Fitting a minibinder to a bacterial phosphoribosyltransferase domain-containing protein

A site that mixes aromatic rings, acidic side chains and exposed backbone poses a double problem: a binder must cover the nonpolar surfaces while giving partners to the polar groups it takes out of water. Here such a site, on a bacterial phosphoribosyltransferase domain-containing protein, faced a three-helix minibinder of 92 residues. The structures and the shifts in binding described below were predicted by computation, and none was measured.

Target sequence: MRAVTRCELVPWGRMLRLVRRLALQIRAAGFQPDLIVAIARGGYVPARVLADYLGVMDVTSFRIEHYLRGARQQPAARVRHPLARKVDRLRVLVVDDVGDTGDTFVAAMRHLRTRGKPAAIRTAVLHYKAGCRYRPDFCAREVQTWHWITYPWAVIEDVTGFIERMKQRPATVRGIRARLARDFGMRVPASTVADALRFMSPVATSRTRRQRRAR

Starting binder: MSESDEAGLSVSPRAFRQMLSFAKFLEYFAEKKEAKGNKKRARSAREALKEAERLLVEAQRGESEHVLVDFMQFPFKFSEQVERDDADDDDS

In silico complex, binder last:
Amino acid sequence: MRAVTRCELVPWGRMLRLVRRLALQIRAAGFQPDLIVAIARGGYVPARVLADYLGVMDVTSFRIEHYLRGARQQPAARVRHPLARKVDRLRVLVVDDVGDTGDTFVAAMRHLRTRGKPAAIRTAVLHYKAGCRYRPDFCAREVQTWHWITYPWAVIEDVTGFIERMKQRPATVRGIRARLARDFGMRVPASTVADALRFMSPVATSRTRRQRRAR
Amino acid sequence: MSESDEAGLSVSPRAFRQMLSFAKFLEYFAEKKEAKGNKKRARSAREALKEAERLLVEAQRGESEHVLVDFMQFPFKFSEQVERDDADDDDS
């Protein structure tokens, strides 16, 4: 039997403690942001909680897409939904959930500099993974191994993704739950599997973009 | 505009990013083992990296619905070995 990649499910309580640790580091460094920028989507919740701790009113976001580029198929990242506001003279804190490839923060910082001349840019993550070529300014925990990390806001997305890609998907919630543990190392309650299945089904009255245009 | 966008992946964008991060980890692991003179483990990591890169290309081309299952079959042993090596602190 092949070894299965370990999946770490981060509970809400642990996530909140990690964000608190991050807030303490930022304060100890004497960095008071004027603007917090979440990297969509994983950065949304950590950024919002950091805004609470640090007393920051201005929170915004933009999204970065990961892909392979060129004949050599090298990893790259690009901005999908650019930042709408200017950042001249602002102290900007950029927040993502994980520092893993490094491409995300490089692309984020390049984009921010097209939006003005910020006074400072600092970067923060919950987890900083080994192999990441860009070191964030703040991280709550360094990870020296690789494993799949599922944050609380990504449980349905990850479970759905695994179910969609099962070979010969079982017909029952119980069977699917067992296969998630066996094939993906993911241990979730039956209710989570049921929720994932419910939201995988198309809404009976929903329309596709083509169906709407064909009218 | 949509050529190479996330809609063409055979895995979710989040899964694709995690697969990319594993490739980066294997690269780092190979470099670390090479630096410590462990050529056997460095070679094993580079061979695993070639397979991870193949799976990433398949995922981006939309060529296989089972890429994620195949990816998740990689052994945990690389991760556990890195934890042991870091605890030994051989580079300090």

Each candidate was made from, and compared with, the incumbent, the best design so far. Changes always refer to binder residues.

1. A15L+F76D ranked worse than the starting design. In helix 1, leucine extended alanine's contact with target W148 to G161 and F162. In helix 3, aspartate traded phenylalanine's packing against target R6 for contact with V4 and a hydrogen bond to the T5 backbone. Binder F71 also lost target W146, which may have offset the gains.

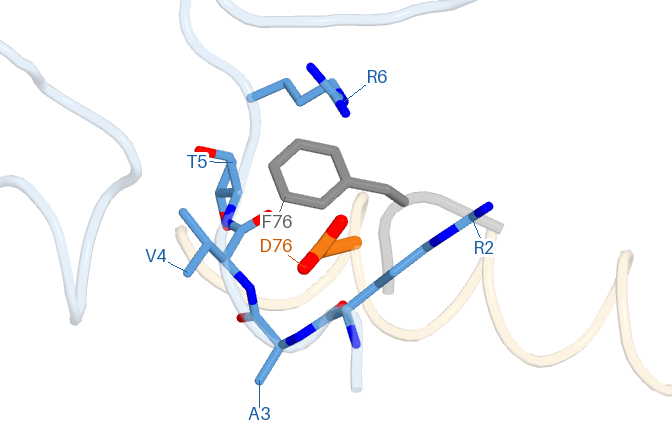
F76D beside target V4, T5 and R6, with the old side chain gray, the new one orange and target residues blue. Only one of the repeated predictions is pictured each time, with dashes for its possible hydrogen bonds; the text counts only contacts that most of the models share.

2. F22I+F71W ranked far worse. Isoleucine in helix 1 still met target W146, but tryptophan in helix 3 lost phenylalanine's hold on target W146 and W148. The hydrogen bond from binder S21 to target W146 also disappeared. Together, the changes probably spoiled the fit around these rings.

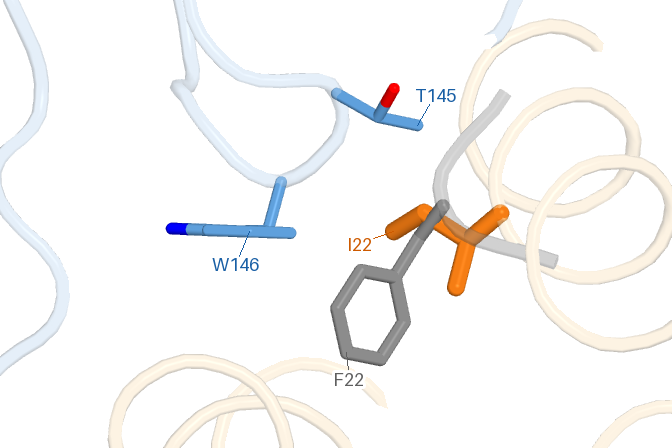
F22I with target T145 and W146.

3. F25W+V69E left the ranking about level and was not kept. Tryptophan in helix 1 retained contact with target A130, T145 and W146 and added a hydrogen bond to the Q144 backbone. Glutamate in helix 3 formed a salt bridge with target K167 but gave up valine's contact with target F184.

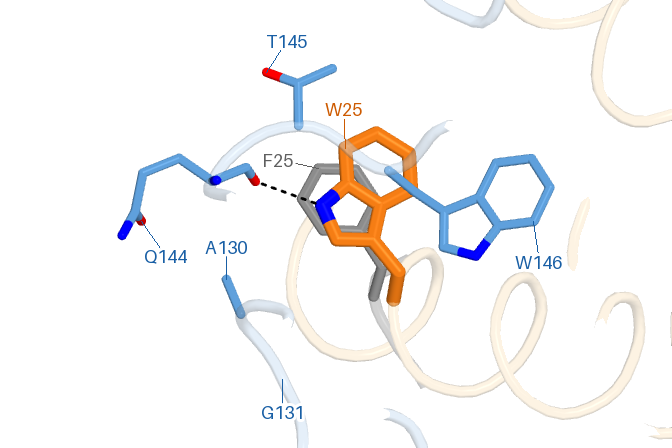
F25W among target A130, Q144, T145 and W146.

4. E83V+D86E also ranked about the same. Neither original residue, late in helix 3, had a steady partner. Valine reached target M1 and V4 without evident benefit, while the new glutamate stayed unengaged.

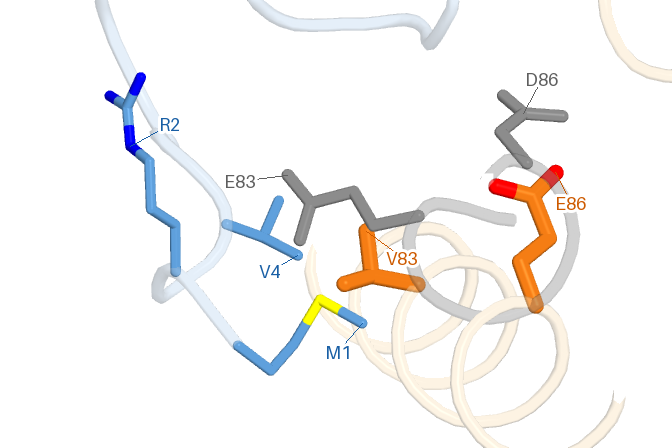
E83V+D86E with target M1, R2 and V4, the old binder overlaid on the new pose.

5. With R14K+F76Y, the candidate ranked worse. Lysine in helix 1 preserved the salt bridge to target D158 but lost arginine's hydrogen bond to the target I149 backbone and its packing against A154 and E157. Tyrosine, like phenylalanine, lay against target R6. Arginine's broader array of hydrogen-bond donors may have been missed, although neither change was tested alone.

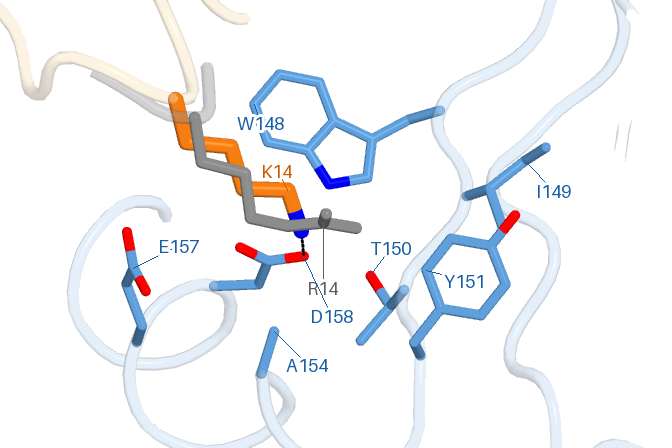
R14K near target W148, I149, A154, E157 and D158.

6. K24R+Q60H ranked better and became the incumbent. Arginine in helix 1 left target P75, kept T101 and formed a salt bridge with D103, though it also lay against the like-charged target R133. Histidine in helix 2 preserved glutamine's packing and hydrogen bond with target L68 and added contact with Y67. Either gain could have contributed.

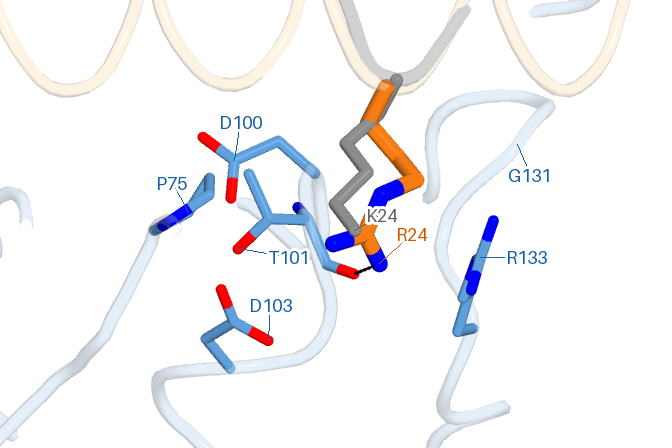
K24R among target P75, T101, D103 and R133.

7. L20M+R61E ranked worse than the new incumbent. Methionine in helix 1 met target H66 and P75 as leucine had, and position 61 in helix 2 still only grazed target Q73. These contacts explained little, but the binder shifted as a whole, and its R24 lost target T101.

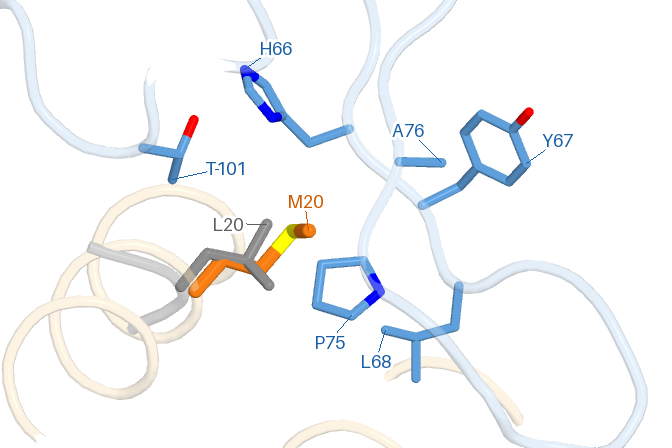
L20M beside target H66, P75 and T101.

8. The F16Y+E83L candidate ranked worse. Phenylalanine in helix 1 had rested against target H66, Y67 and L68, whereas tyrosine only brushed H66 and L68, suggesting that its hydroxyl was poorly accommodated. At position 83, leucine turned a marginal contact with target V4 into packing against V4 and T145.

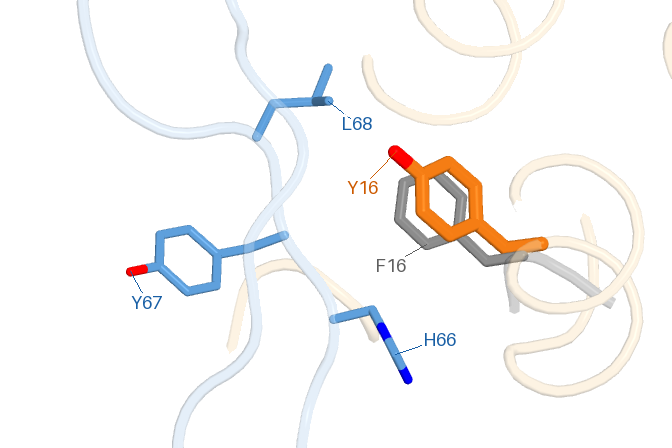
F16Y with target H66, Y67 and L68.

9. F25W alone made no appreciable difference to the ranking and was set aside. The indole again donated a hydrogen bond to the target Q144 backbone and covered T145 and W146, but phenylalanine's contact with target A130 was lost. An extra hydrogen bond was evidently not enough.

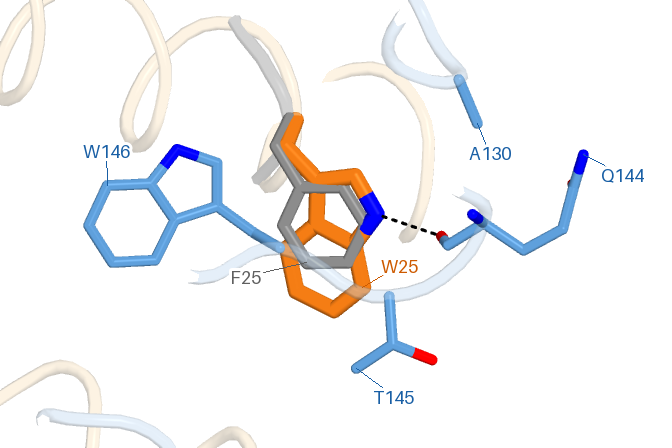
F25W beside target A130, Q144, T145 and W146.

10. A15L+E83Q ranked worse. Leucine pressed more fully than alanine against target W148, while glutamine lost a faint contact with target V4. The pose moved, separating binder L68 from target W148 and binder Q18 from the target I149 backbone. Both candidates carrying A15L had now fallen behind, possibly because leucine crowded the interface.

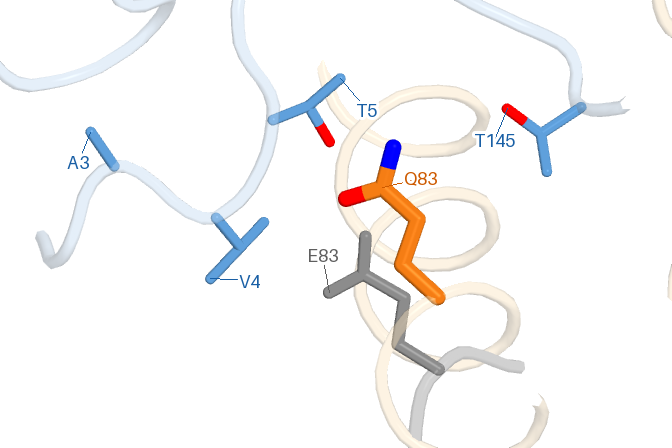
E83Q near target A3, V4, T5 and T145.

11. Combining H66V+F76Y gave a worse ranking. Valine, in the loop before helix 3, lost histidine's contact with target K167, and binder D70 lost its salt bridge to the same lysine. Tyrosine only skimmed target V4 and R6, where phenylalanine had packed. Either site could have been responsible.

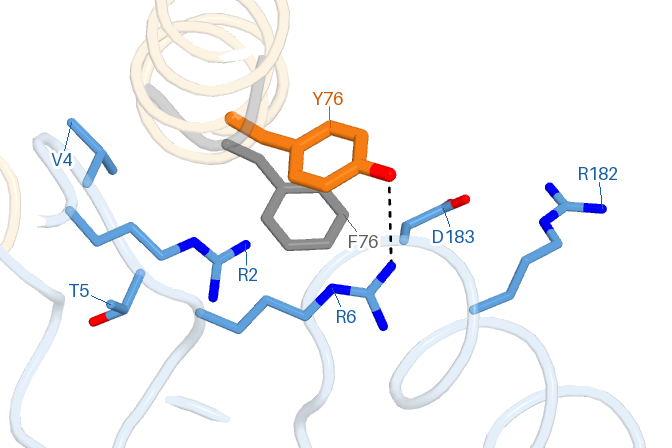
F76Y near target V4, R6 and D183.

12. P75A ranked better and was carried forward. Alanine touched target W146 just as proline had, while binder F76 gained target F184 and binder E80 paired with target R6. Proline lacks the backbone NH that a helix uses for hydrogen bonding, so its removal plausibly let helix 3 settle more favorably.

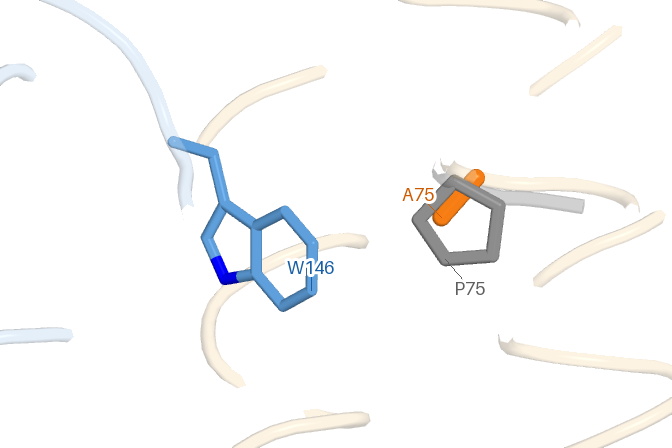
P75A beside target W146.

13. E27Q ranked level with the incumbent, which stayed. Neutralizing this helix 1 glutamate removed its salt bridge to target R133 and left no steady contact. The ion pair apparently contributed little, as is common where water competes for the charges.

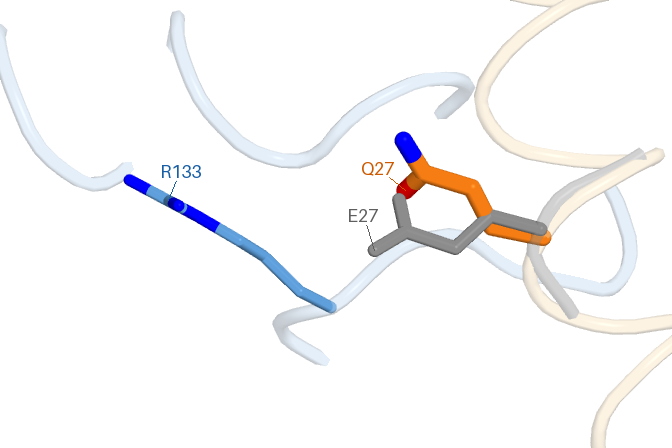
E27Q with target R133.

14. F22V+F76P ranked worse. Valine still met target W146, though with a smaller side chain, and proline kept target R6 but lost F184. Removing the ring at position 22 and putting a proline into helix 3 were both plausible costs.

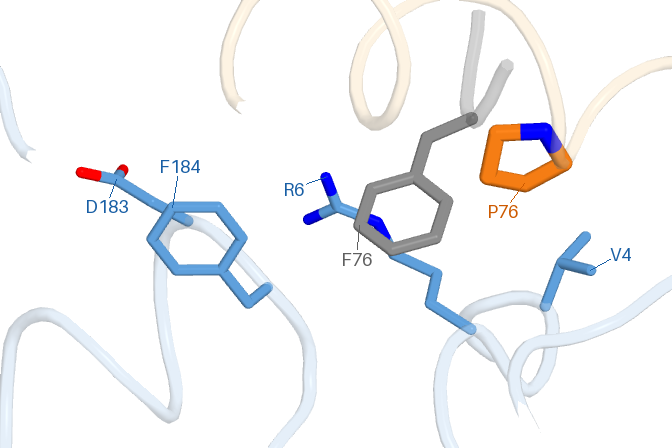
F76P among target V4, R6, D183 and F184.

15. F25W+F76N ranked better, and both changes entered the incumbent. Tryptophan kept target T145 and W146, regained A130 and bonded to the Q144 backbone. Asparagine replaced packing against target R6 and F184 with only light contacts. The earlier indifference to F25W pointed toward F76N or the combination, but P75A had since altered the background, so the credit remained uncertain.

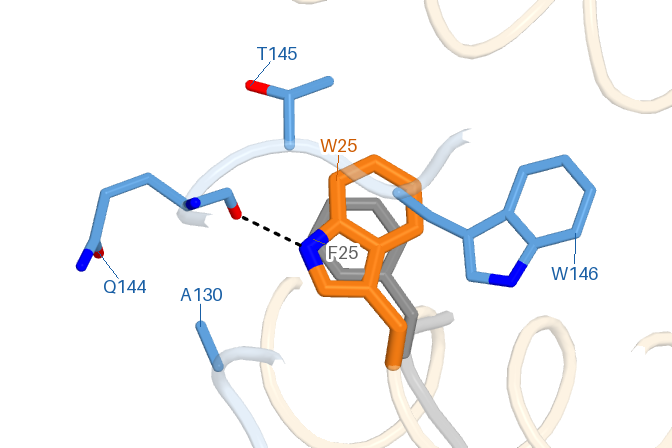
F25W with target A130, Q144, T145 and W146.

16. L56A scarcely moved the ranking and was not adopted. Leucine and alanine in helix 2 both only grazed target L68, suggesting that the larger side chain did little at the interface.

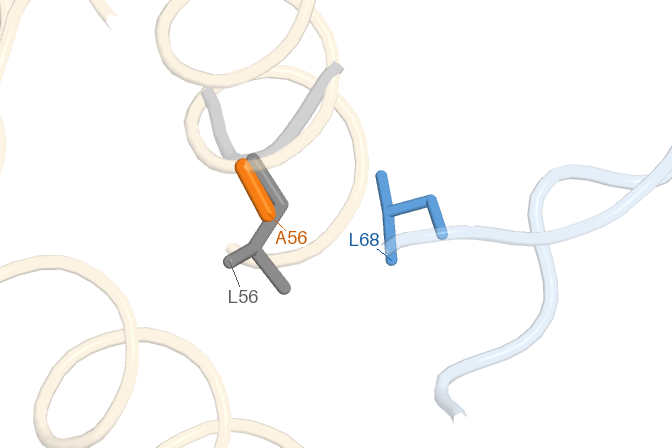
L56A near target L68.

17. H60Q+S79V ranked about the same, leaving the incumbent in place. Glutamine kept the hydrogen bond to the target L68 backbone but lost Y67. Valine in helix 3 could not make serine's bond to the target W146 backbone, while binder R24 regained target D103. Tolerance of glutamine hinted, without proof, that K24R had mattered more in candidate 6.

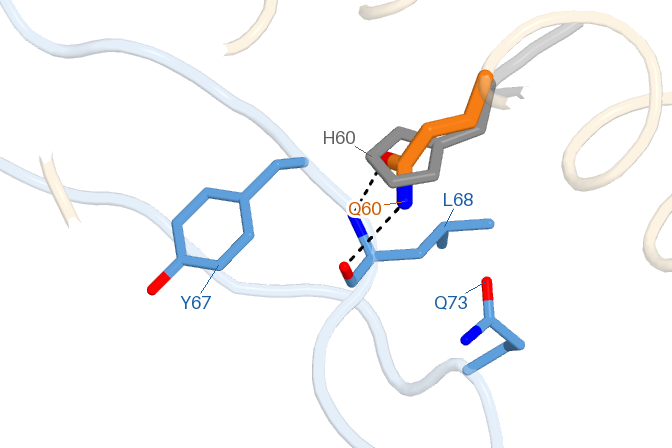
H60Q beside target Y67, L68 and Q73.

18. R61K left the ranking essentially unchanged and was not kept. Arginine had only just reached target Q73 and lysine made no steady contact, so there was probably little to lose.

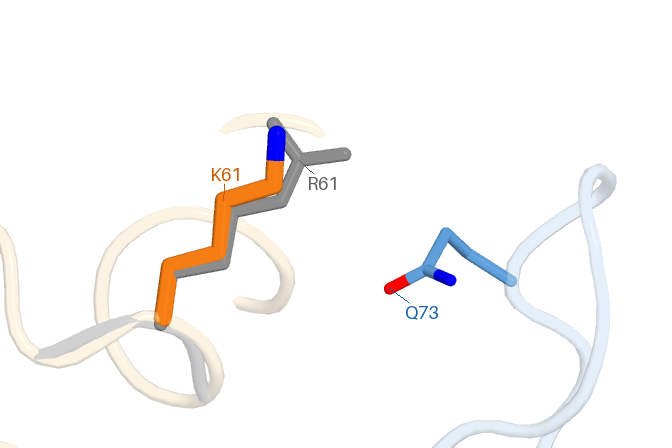
R61K near target Q73.

The best design overall was candidate 15, carrying K24R+F25W+Q60H+P75A+F76N. It ranked far better than the start, and its interface was predicted with confidence.

Final binder: MSESDEAGLSVSPRAFRQMLSFARWLEYFAEKKEAKGNKKRARSAREALKEAERLLVEAHRGESEHVLVDFMQFANKFSEQVERDDADDDDS

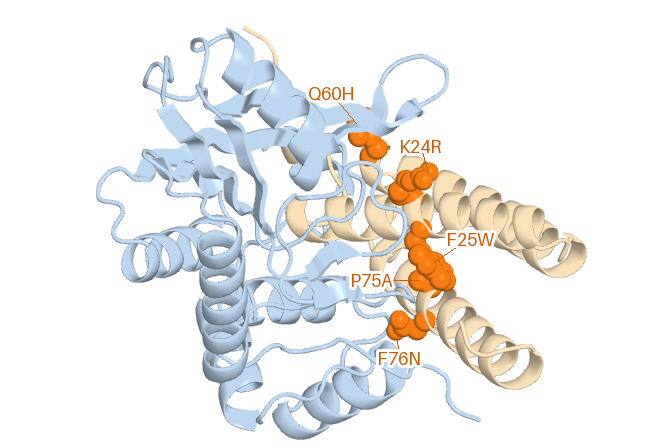
The final complex, with the target pale blue, the binder pale orange and side chains that differ from the start as orange spheres.

The predictions favored a binder whose helix 1 served both kinds of chemistry. Arginines at 14 and 17 paired with target D158 and with target D96 and D100, respectively, and bonded to target backbone, although position 17 was never varied. Phenylalanine at 16 covered target H66 to L68, and aromatic rings at 22 and 25 met target W146. From helix 3, the binder's nonpolar L68, F71 and M72 covered target W146, W148, F162 and F184.

The clearest single preference was for alanine over proline at binder position 75. Arginine at 24 with histidine at 60, and tryptophan at 25 with asparagine at 76, were favored as pairs, while positions 27, 56 and 61 tolerated the single changes tried. On the weaker evidence of paired changes, the predictions argued against leucine at 15, lysine at 14, tyrosine at 16, β-branched residues at 22, tryptophan at 71, and tyrosine, aspartate or proline at 76.